Client: The target is a BlaI/MecI/CopY family transcriptional regulator from Gammaproteobacteria: MSQGRRKGVLAGLTQREQQVLDILYQHGESTSTEVQQLLGNDLSNATVRTILRTLEAKGYVGHSGESSRYLYFPTKDRKLLAKKMFDKLVNTFFSGSTIDAVTTFIDQDSDRIEQAEMERLVSLIEQSKQRSKE

The starting binder is an antibody Fv: VH: EVQLLESGGGLVQPGGSLRLSCAASGFTFSKYVMSWVRQAPGKGLEWVSAISGIDGSTYYADSVKGRFTISRDNSKNTLYLQMNSLRAEDTAVYYCVKNPGKYGPKSSVRGDSWGRGTTVTVSS VL: QSVLTQPPSVSEAPGQRVTIACSGSSSNIGLYLVSWYQQLPGKAPTLLIYYDDERPSGVSDRFSGSKSGTSASLAISGLQSEDEADYYCAAYDSILSAAVFGGGTKVTVL

The two are predicted to dock like this:
Amino acid sequence: MSQGRRKGVLAGLTQREQQVLDILYQHGESTSTEVQQLLGNDLSNATVRTILRTLEAKGYVGHSGESSRYLYFPTKDRKLLAKKMFDKLVNTFFSGSTIDAVTTFIDQDSDRIEQAEMERLVSLIEQSKQRSKE
Amino acid sequence: EVQLLESGGGLVQPGGSLRLSCAASGFTFSKYVMSWVRQAPGKGLEWVSAISGIDGSTYYADSVKGRFTISRDNSKNTLYLQMNSLRAEDTAVYYCVKNPGKYGPKSSVRGDSWGRGTTVTVSS
Amino acid sequence: QSVLTQPPSVSEAPGQRVTIACSGSSSNIGLYLVSWYQQLPGKAPTLLIYYDDERPSGVSDRFSGSKSGTSASLAISGLQSEDEADYYCAAYDSILSAAVFGGGTKVTVL
Repeated sequence: MSQGRRKGVLAGLTQREQQVLDILYQHGESTSTEVQQLLGNDLSNATVRTILRTLEAKGYVGHSGESSRYLYFPTKDRKLLAKKMFDKLVNTFFSGSTIDAVTTFIDQDSDRIEQAEMERLVSLIEQSKQRSKE
Repeated sequence: EVQLLESGGGLVQPGGSLRLSCAASGFTFSKYVMSWVRQAPGKGLEWVSAISGIDGSTYYADSVKGRFTISRDNSKNTLYLQMNSLRAEDTAVYYCVKNPGKYGPKSSVRGDSWGRGTTVTVSS
Repeated sequence: QSVLTQPPSVSEAPGQRVTIACSGSSSNIGLYLVSWYQQLPGKAPTLLIYYDDERPSGVSDRFSGSKSGTSASLAISGLQSEDEADYYCAAYDSILSAAVFGGGTKVTVL
């Protein structure tokens, strides 16, 4: 059952929490004022601080400095988070078969994949085969 | 207590390559953004590159993009700069810099510990 | 040539006050906090001021920083011979996505 959660949001985060986390990955360490400005000043600074503290309590964000000048930063490797989301998708819809997932997406999009993108994909596959021989 | 020791500089011909290393001690290396800053003879400071500790995200000055690669080995407390396609204008002292920030290049403006530098000379 | 513009040199008698200007733009000093570095002859730079006006531990209160609009200033009061050095301002630039330095100012004590 859909719970109204939007695509691209990590499990347990609201959409606003994900937006703030994305700002920190994209722009680097930031004050609450800088985050507020990057959100278009749609939220009060107090609301932005509350979101940042919630992300911190959830283990996605840390801070440095003194309370009036906190600099917030992400604490988790973005690639590992993306891999975790991908693995969940594979387990949910492809019975844990990464090959079935990749094959399905390539088959569905094969007519729209440009030659340069296809060549990049082949290169990644050859690179992976080289590592497995080691 | 913080110590940063650069090495790997030297004389190289244009188009050549060098790899700089920086051995770090006295702090938790993996937590902090590390950067390279260079200074050409008789000239000012120029930021070159930075690398985050958390996920190894990298940032480069336009003058070196595509030619230089910053990397780190957190298990060895070592920062690297691979320099390819070297040009005469890359001649400089290269400083290893510890920054107080955890992620992104902005804390490079307030690097709080600098090594003594290693000299790179690109000449035919 | 530098994104941040500094005078190439300033000089003053011992005991006096000097100021060093650093001119930037809305993409750097206008948005981001300024740092200042001191580089003694033959030495690596050391951080002198950060966050526009904060001093690291061990830096004399004779050094002070300030910012107005897109310009920053370093002041050295009670000028001493050991203050002869090159001084650099630094800020992040949002357009270049890079840290940028001023061209440096040589301070001479007369």

Where do they meet?

Consultant: The site includes target residues Tyr25 to Ser30, helical Glu34, Gln37 and Leu38, and the stretch from Arg69 to Arg78. Binder residues take H: for heavy or L: for light, numbered sequentially along each chain; unprefixed residues are the target's. Every structure and change in binding here is predicted, not measured. Each variant is made from the template, the best design so far.

Client: H:Ile54 rests against Phe73, Thr75 and Lys76. H:Tyr103 contacts Tyr25 and Pro74 and bonds backbone to backbone with Glu29. Does H:p.Ile54Phe with H:p.Tyr103Phe gain or lose affinity?

Consultant: It loses predicted affinity, and its placement is uncertain. The added ring or the missing hydroxyl could be responsible.

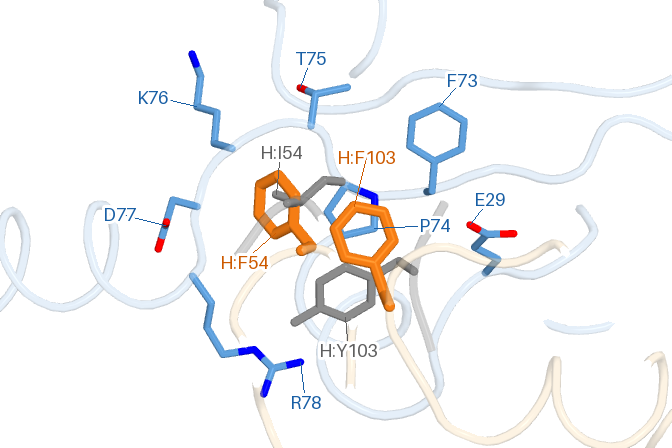
H:p.Ile54Phe and H:p.Tyr103Phe near Glu29, Phe73 and Pro74, with old side chains gray, new ones orange and target residues blue. Only one of the repeated predictions is pictured each time, with dashes for its possible hydrogen bonds; a bond that most other predictions lack is treated as absent in the text.

Client: H:Gly104, in CDR-H3, grazes Gly28. Would H:p.Gly104Ser be a step backward?

Consultant: Yes, modelled binding worsens, with no reliable pose. The loop may need glycine's flexibility or small size.

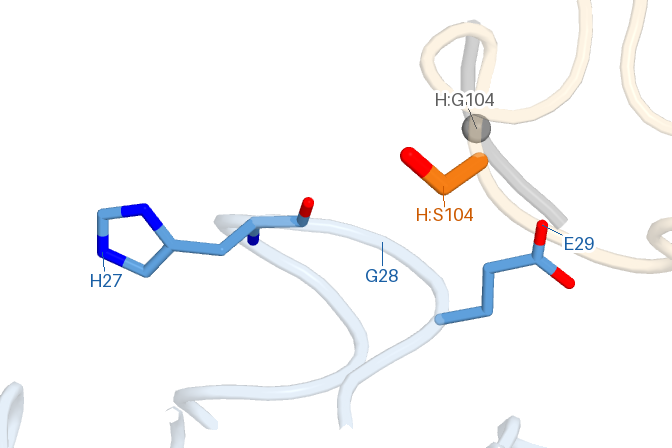
H:p.Gly104Ser overlaid on the earlier pose, beside His27, Gly28 and Glu29.

Client: H:Lys106 forms a salt bridge with Glu34 and hydrogen bonds to the His27 and Glu29 backbones. L:Leu31 has no consistent contact. How does H:p.Lys106Gln with L:p.Leu31Ile fare?

Consultant: It fares better in prediction and becomes the template. H:Gln106 hydrogen bonds to Glu34 and the Glu29 backbone, while L:Ile31 settles against Glu34 and Gln37. Elsewhere, H:Tyr59 bonds to the Tyr25 backbone, H:Pro105 meets His27 and L:Leu33 meets Arg69, which loses its salt bridge to L:Glu54. Neutral hydrogen bonding plus extra packing may outweigh the lost charge pairs, though neither mutation can be credited alone.

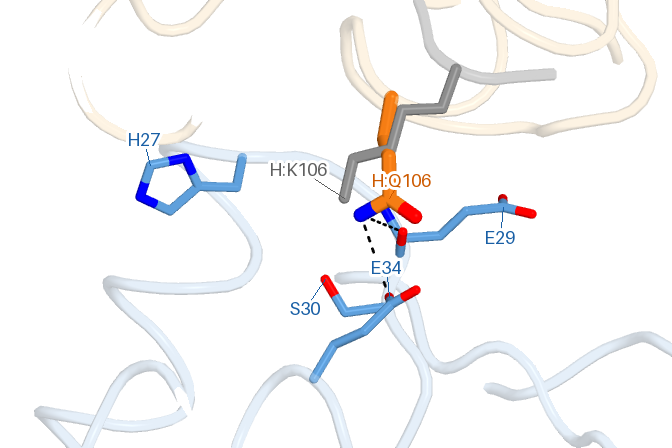
H:p.Lys106Gln with His27, Glu29, Ser30 and Glu34.

Client: H:Ile54 now touches Phe73 and Thr75, and L:Tyr92 lies against His27 and hydrogen bonds to it. What is the impact of H:p.Ile54His with L:p.Tyr92Phe?

Consultant: Strongly negative, most likely, and no dependable pose emerges. Phenylalanine cannot keep that hydrogen bond, and histidine may fit poorly.

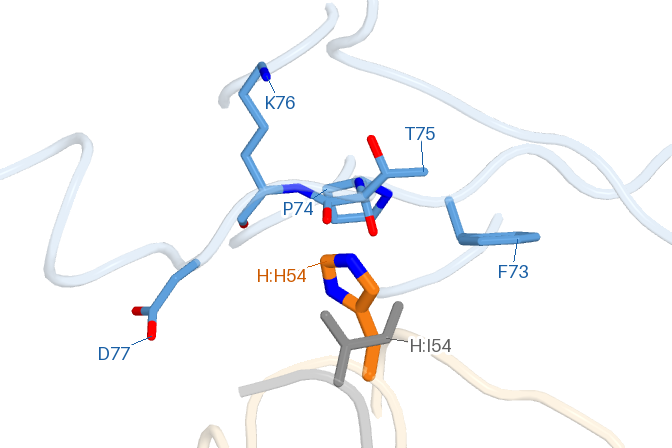
H:p.Ile54His overlaid on the earlier pose, near Phe73 and Thr75.

Client: H:Gly101 brushes Glu29, as H:Gly104 does Gly28. If we make H:p.Gly101Arg and H:p.Gly104Ser, do we lose affinity?

Consultant: Yes, predicted affinity falls sharply, with no trustworthy placement. The serine was already unfavorable alone, and arginine may further crowd the loop.

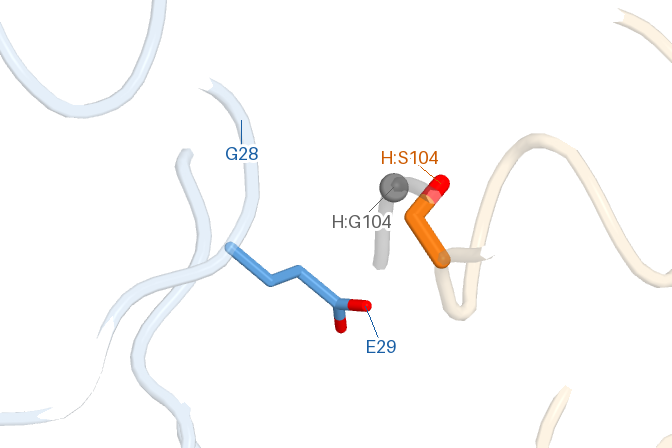
H:p.Gly104Ser beside Gly28 and Glu29.

Client: H:Asp55 sits against the similarly charged Asp77 and hydrogen bonds to the Arg78 backbone. L:Ser97 skims Gln26 and His27. Suppose H:p.Asp55Ala and L:p.Ser97Ile were present. Would this be a poorer binder?

Consultant: Yes, a much poorer one in the model, with its pose unresolved. Losing the hydrogen bond may cost more than relieving repulsion saves, or isoleucine may be too bulky.

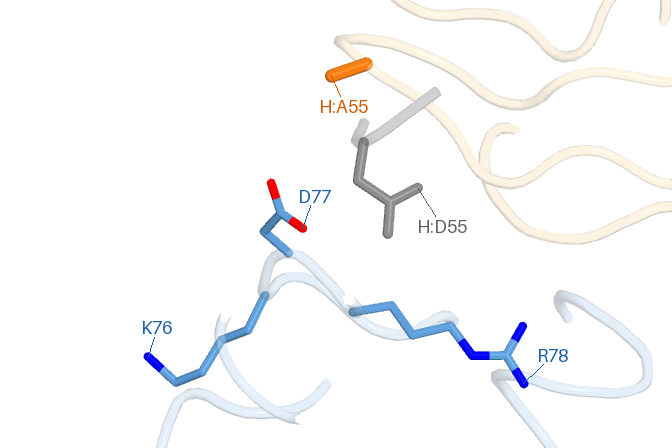
H:p.Asp55Ala overlaid on the earlier pose, near Asp77 and Arg78.

Client: In CDR-L1, L:Ile31 contacts Glu34 and Gln37, and L:Tyr32 contacts Glu34. Does L:p.Ile31Leu with L:p.Tyr32Asn gain or lose affinity?

Consultant: It loses computed affinity and lacks a convincing pose. Both mutations plausibly reduce packing against the target helix.

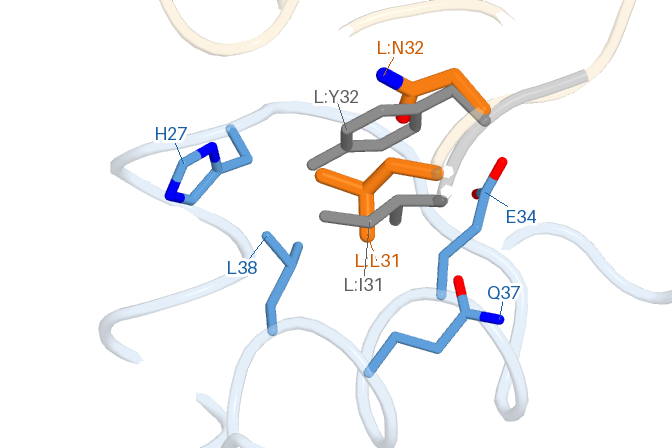
L:p.Ile31Leu and L:p.Tyr32Asn near Glu34, Gln37 and Leu38.

Client: L:Ser94 lightly touches His27 and Leu38, and H:Asp55 has its Asp77 and Arg78 contacts. Would H:p.Asp55Ser with L:p.Ser94Ala be a step backward?

Consultant: Yes, predicted binding worsens, and the placement is doubtful. Serine may not replace aspartate's bond to Arg78, though the alanine could also contribute.

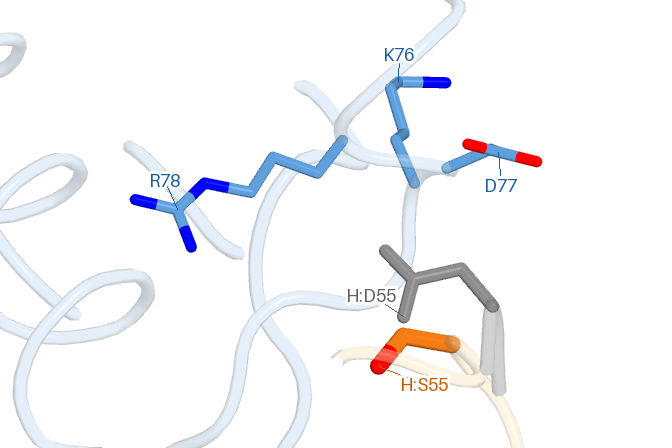
H:p.Asp55Ser overlaid on the earlier pose, near Asp77 and Arg78.

Client: How does H:p.Ile54His fare alone, replacing the side chain against Phe73 and Thr75?

Consultant: It fares far worse in prediction, with no settled pose. This mutation is therefore enough for a large loss, perhaps because a ring fits badly here.

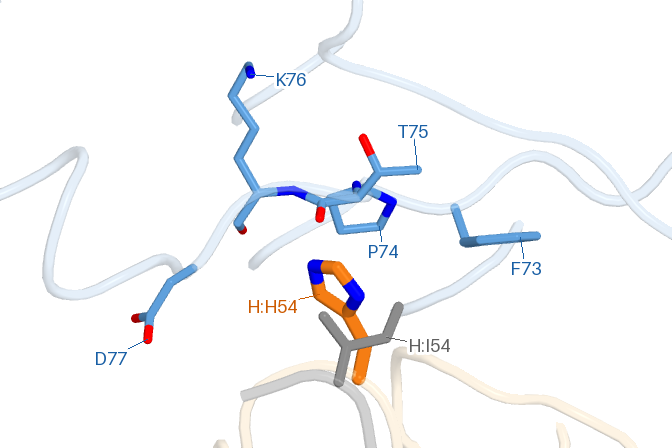
H:p.Ile54His overlaid on the earlier pose, beside Phe73, Pro74 and Thr75.

Client: H:Gly101 is only just in reach of Glu29, and L:Ser97 of Gln26 and His27. What is the impact of H:p.Gly101Lys with L:p.Ser97Asp?

Consultant: Very negative, most likely, and the pose is unclear. Lysine could in principle pair with Glu29, but the loop may have no room; aspartate may also be at fault.

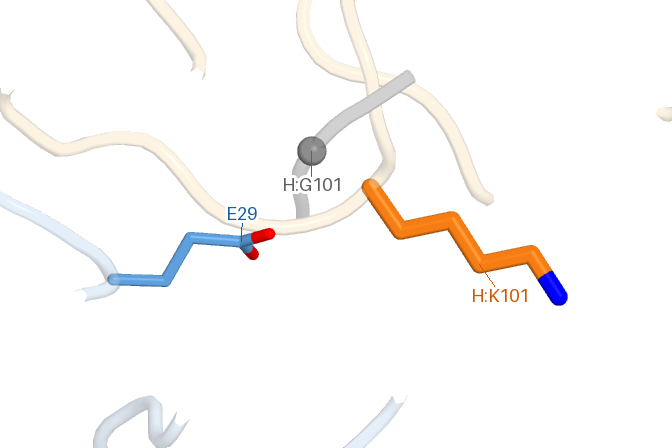
H:p.Gly101Lys overlaid on the earlier pose, beside Glu29.

Client: H:Tyr103 still lies on Tyr25 and Pro74, and L:Ser97 near Gln26 and His27. If we make H:p.Tyr103Phe and L:p.Ser97Asp, do we lose affinity?

Consultant: Yes, modelled affinity drops steeply, without a reliable pose. Both mutations have appeared in other losing pairs, so the blame stays unassigned.

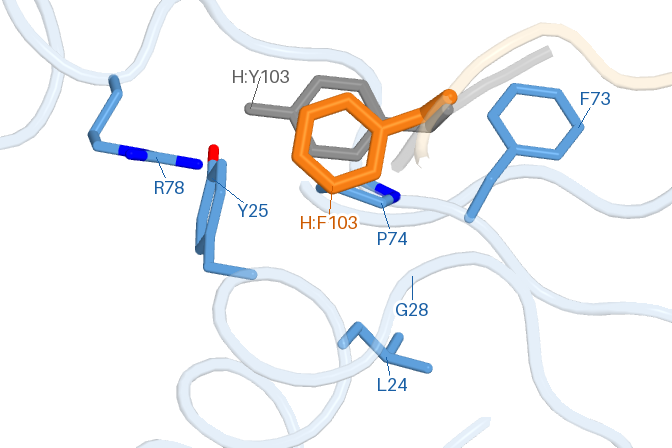
H:p.Tyr103Phe near Tyr25, Phe73 and Pro74.

Client: H:Tyr59 hydrogen bonds to the Tyr25 backbone. Suppose H:p.Tyr59Trp were present with H:p.Tyr103Thr, replacing the ring on Tyr25 and Pro74. Would binding be poorer?

Consultant: Yes, much poorer by prediction, with no credible placement. Tryptophan lacks the bonding hydroxyl, and threonine probably covers too little surface.

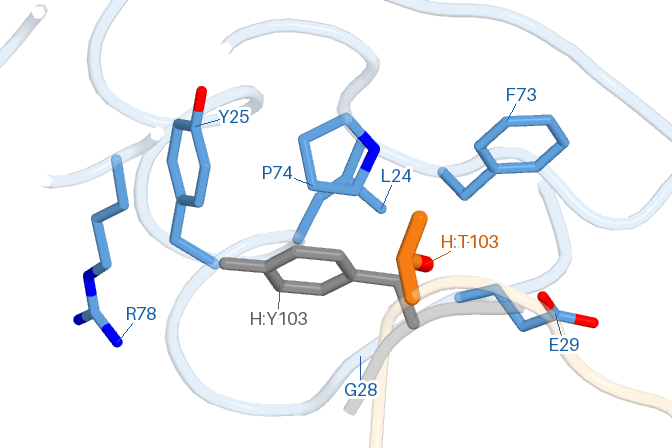
H:p.Tyr103Thr overlaid on the earlier pose, near Tyr25 and Pro74.

Client: H:Lys102 leans on Phe73 and makes a backbone hydrogen bond to Glu29, while L:Ile31 meets Glu34 and Gln37. Does H:p.Lys102Ser with L:p.Ile31Leu gain or lose affinity?

Consultant: It loses a great deal of predicted affinity, and its pose is uncertain. Serine may be too short to reach Phe73, and leucine made no consistent contact in the starting design.

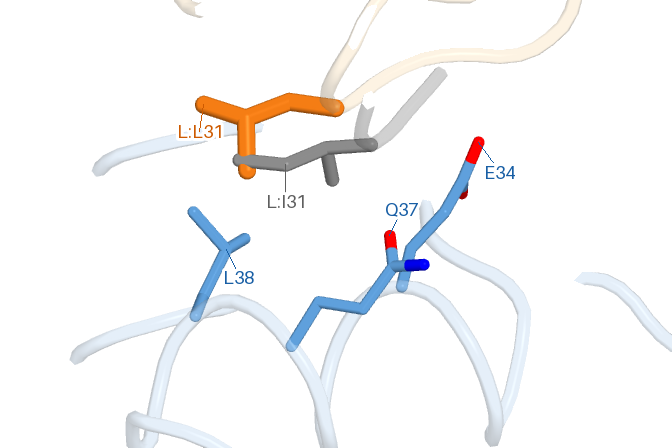
L:p.Ile31Leu with Glu34, Gln37 and Leu38.

Client: L:Tyr32 rests on Glu34, and L:Ser94 grazes His27 and Leu38. Would L:p.Tyr32Leu with L:p.Ser94Asp be a step backward?

Consultant: Yes, computed binding worsens, with no firm pose. Leucine may pack less well than a ring, or the added charge may be unwelcome near Leu38.

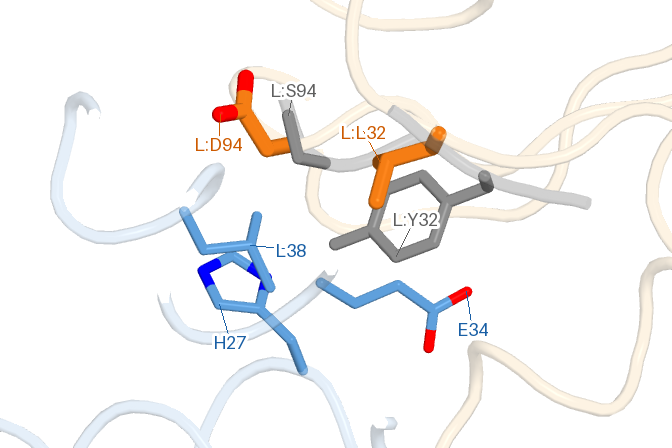
L:p.Tyr32Leu and L:p.Ser94Asp near His27, Glu34 and Leu38.

Client: H:Gly104 has slight contact with Gly28, and L:Glu54 with Arg69. How does H:p.Gly104Ala with L:p.Glu54Asp fare?

Consultant: It fares far worse in the model and cannot be placed reliably. Alanine may disturb the loop as serine seems to, and the shorter acid may fall short of Arg69.

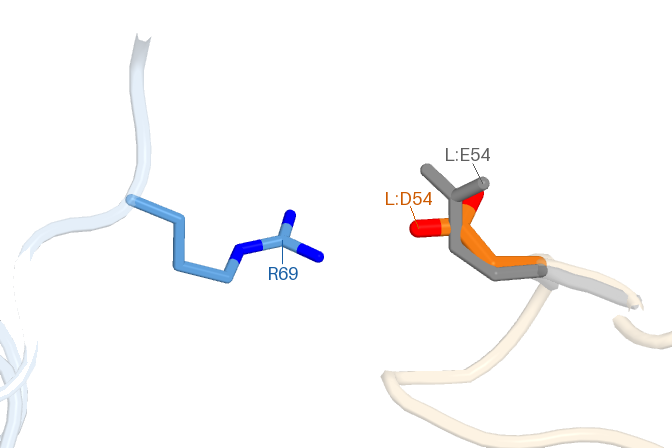
L:p.Glu54Asp overlaid on the earlier pose, beside Arg69.

Client: L:Tyr32 lies against Glu34. What is the impact of L:p.Tyr32Phe?

Consultant: Strongly positive, most likely, and this becomes the template. L:Phe32 keeps Glu34 and also reaches Leu38. L:Glu54 regains its salt bridge with Arg69, while L:Leu33 loses its packing there. A ring without a hydroxyl probably suits the nonpolar Leu38 surface, consistent with the losses in variants carrying asparagine or leucine.

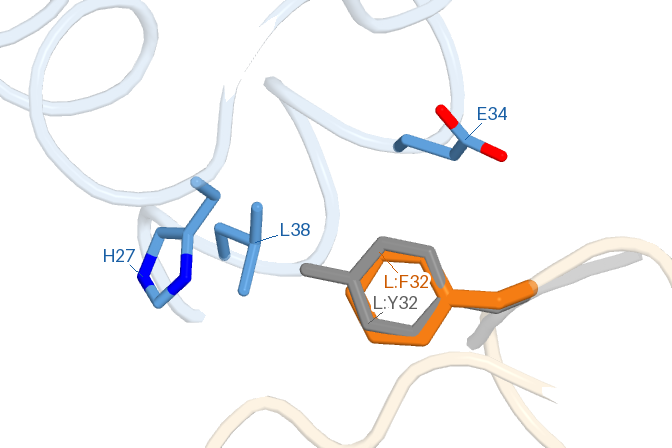
L:p.Tyr32Phe with His27, Glu34 and Leu38.

Client: H:Ile54 contacts Phe73 and Thr75, and L:Leu33 only brushes Glu34 and Arg69. If we make H:p.Ile54Thr and L:p.Leu33Asp, do we lose affinity?

Consultant: No, we gain predicted affinity, and both are carried forward. H:Thr54 has no consistent contact, L:Asp33 sits near the like charge of Glu34, and L:Ser97 gains a hydrogen bond to Gln26. Apart from that bond, the contacts do not explain the gain.

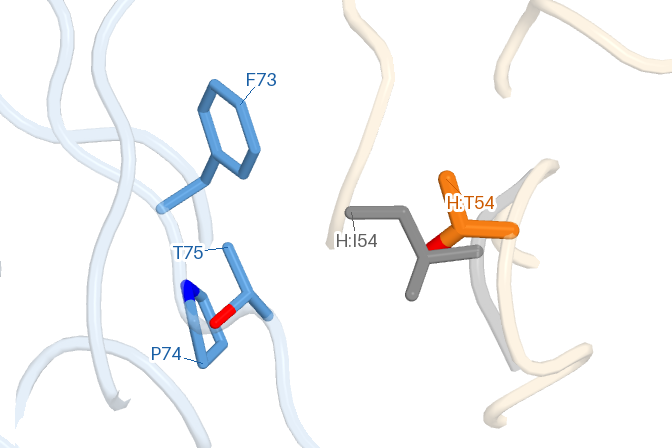
H:p.Ile54Thr near Phe73, Pro74 and Thr75.

Client: Which design is best overall?

Consultant: That one, combining H:p.Ile54Thr, H:p.Lys106Gln, L:p.Leu31Ile, L:p.Tyr32Phe and L:p.Leu33Asp. It is predicted to bind far better than the start, with moderate confidence in the interface.

Its sequence is: VH: EVQLLESGGGLVQPGGSLRLSCAASGFTFSKYVMSWVRQAPGKGLEWVSAISGTDGSTYYADSVKGRFTISRDNSKNTLYLQMNSLRAEDTAVYYCVKNPGKYGPQSSVRGDSWGRGTTVTVSS VL: QSVLTQPPSVSEAPGQRVTIACSGSSSNIGIFDVSWYQQLPGKAPTLLIYYDDERPSGVSDRFSGSKSGTSASLAISGLQSEDEADYYCAAYDSILSAAVFGGGTKVTVL

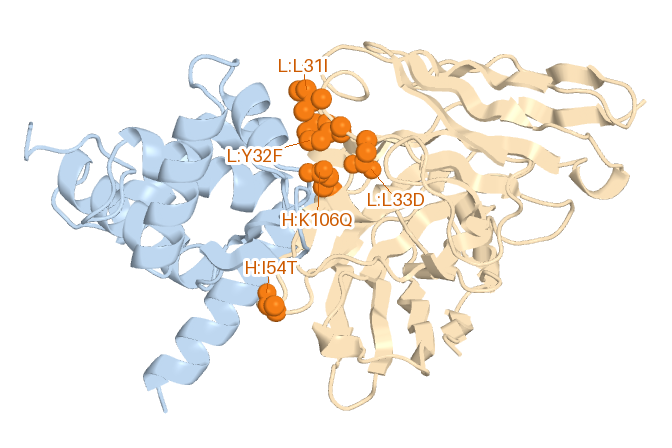
The final complex, target pale blue and binder pale orange, with side chains that differ from the start as orange spheres.

Client: What does this target want from a binder?

Consultant: The predictions favor nonpolar packing on the Glu34 to Leu38 helix, from L:Ile31 and most clearly L:Phe32. In CDR-H3 they favor the long H:Lys102 on Phe73, aromatic H:Tyr103 on Tyr25 and Pro74, H:Pro105 on His27, and neutral H:Gln106 bonding to His27, Glu29, Ser30 and Glu34. Around these, they favor keeping the hydrogen bonds from H:Asp55, H:Tyr59, L:Tyr92 and L:Ser97, and the salt bridge from L:Glu54 to Arg69.

They disfavor replacing H:Gly104 and putting a ring at H:54, where the smaller threonine is tolerated. Long, positive side chains at H:101 and larger ones at L:97 also look risky, although that evidence, like much of the rest, comes only from paired mutations.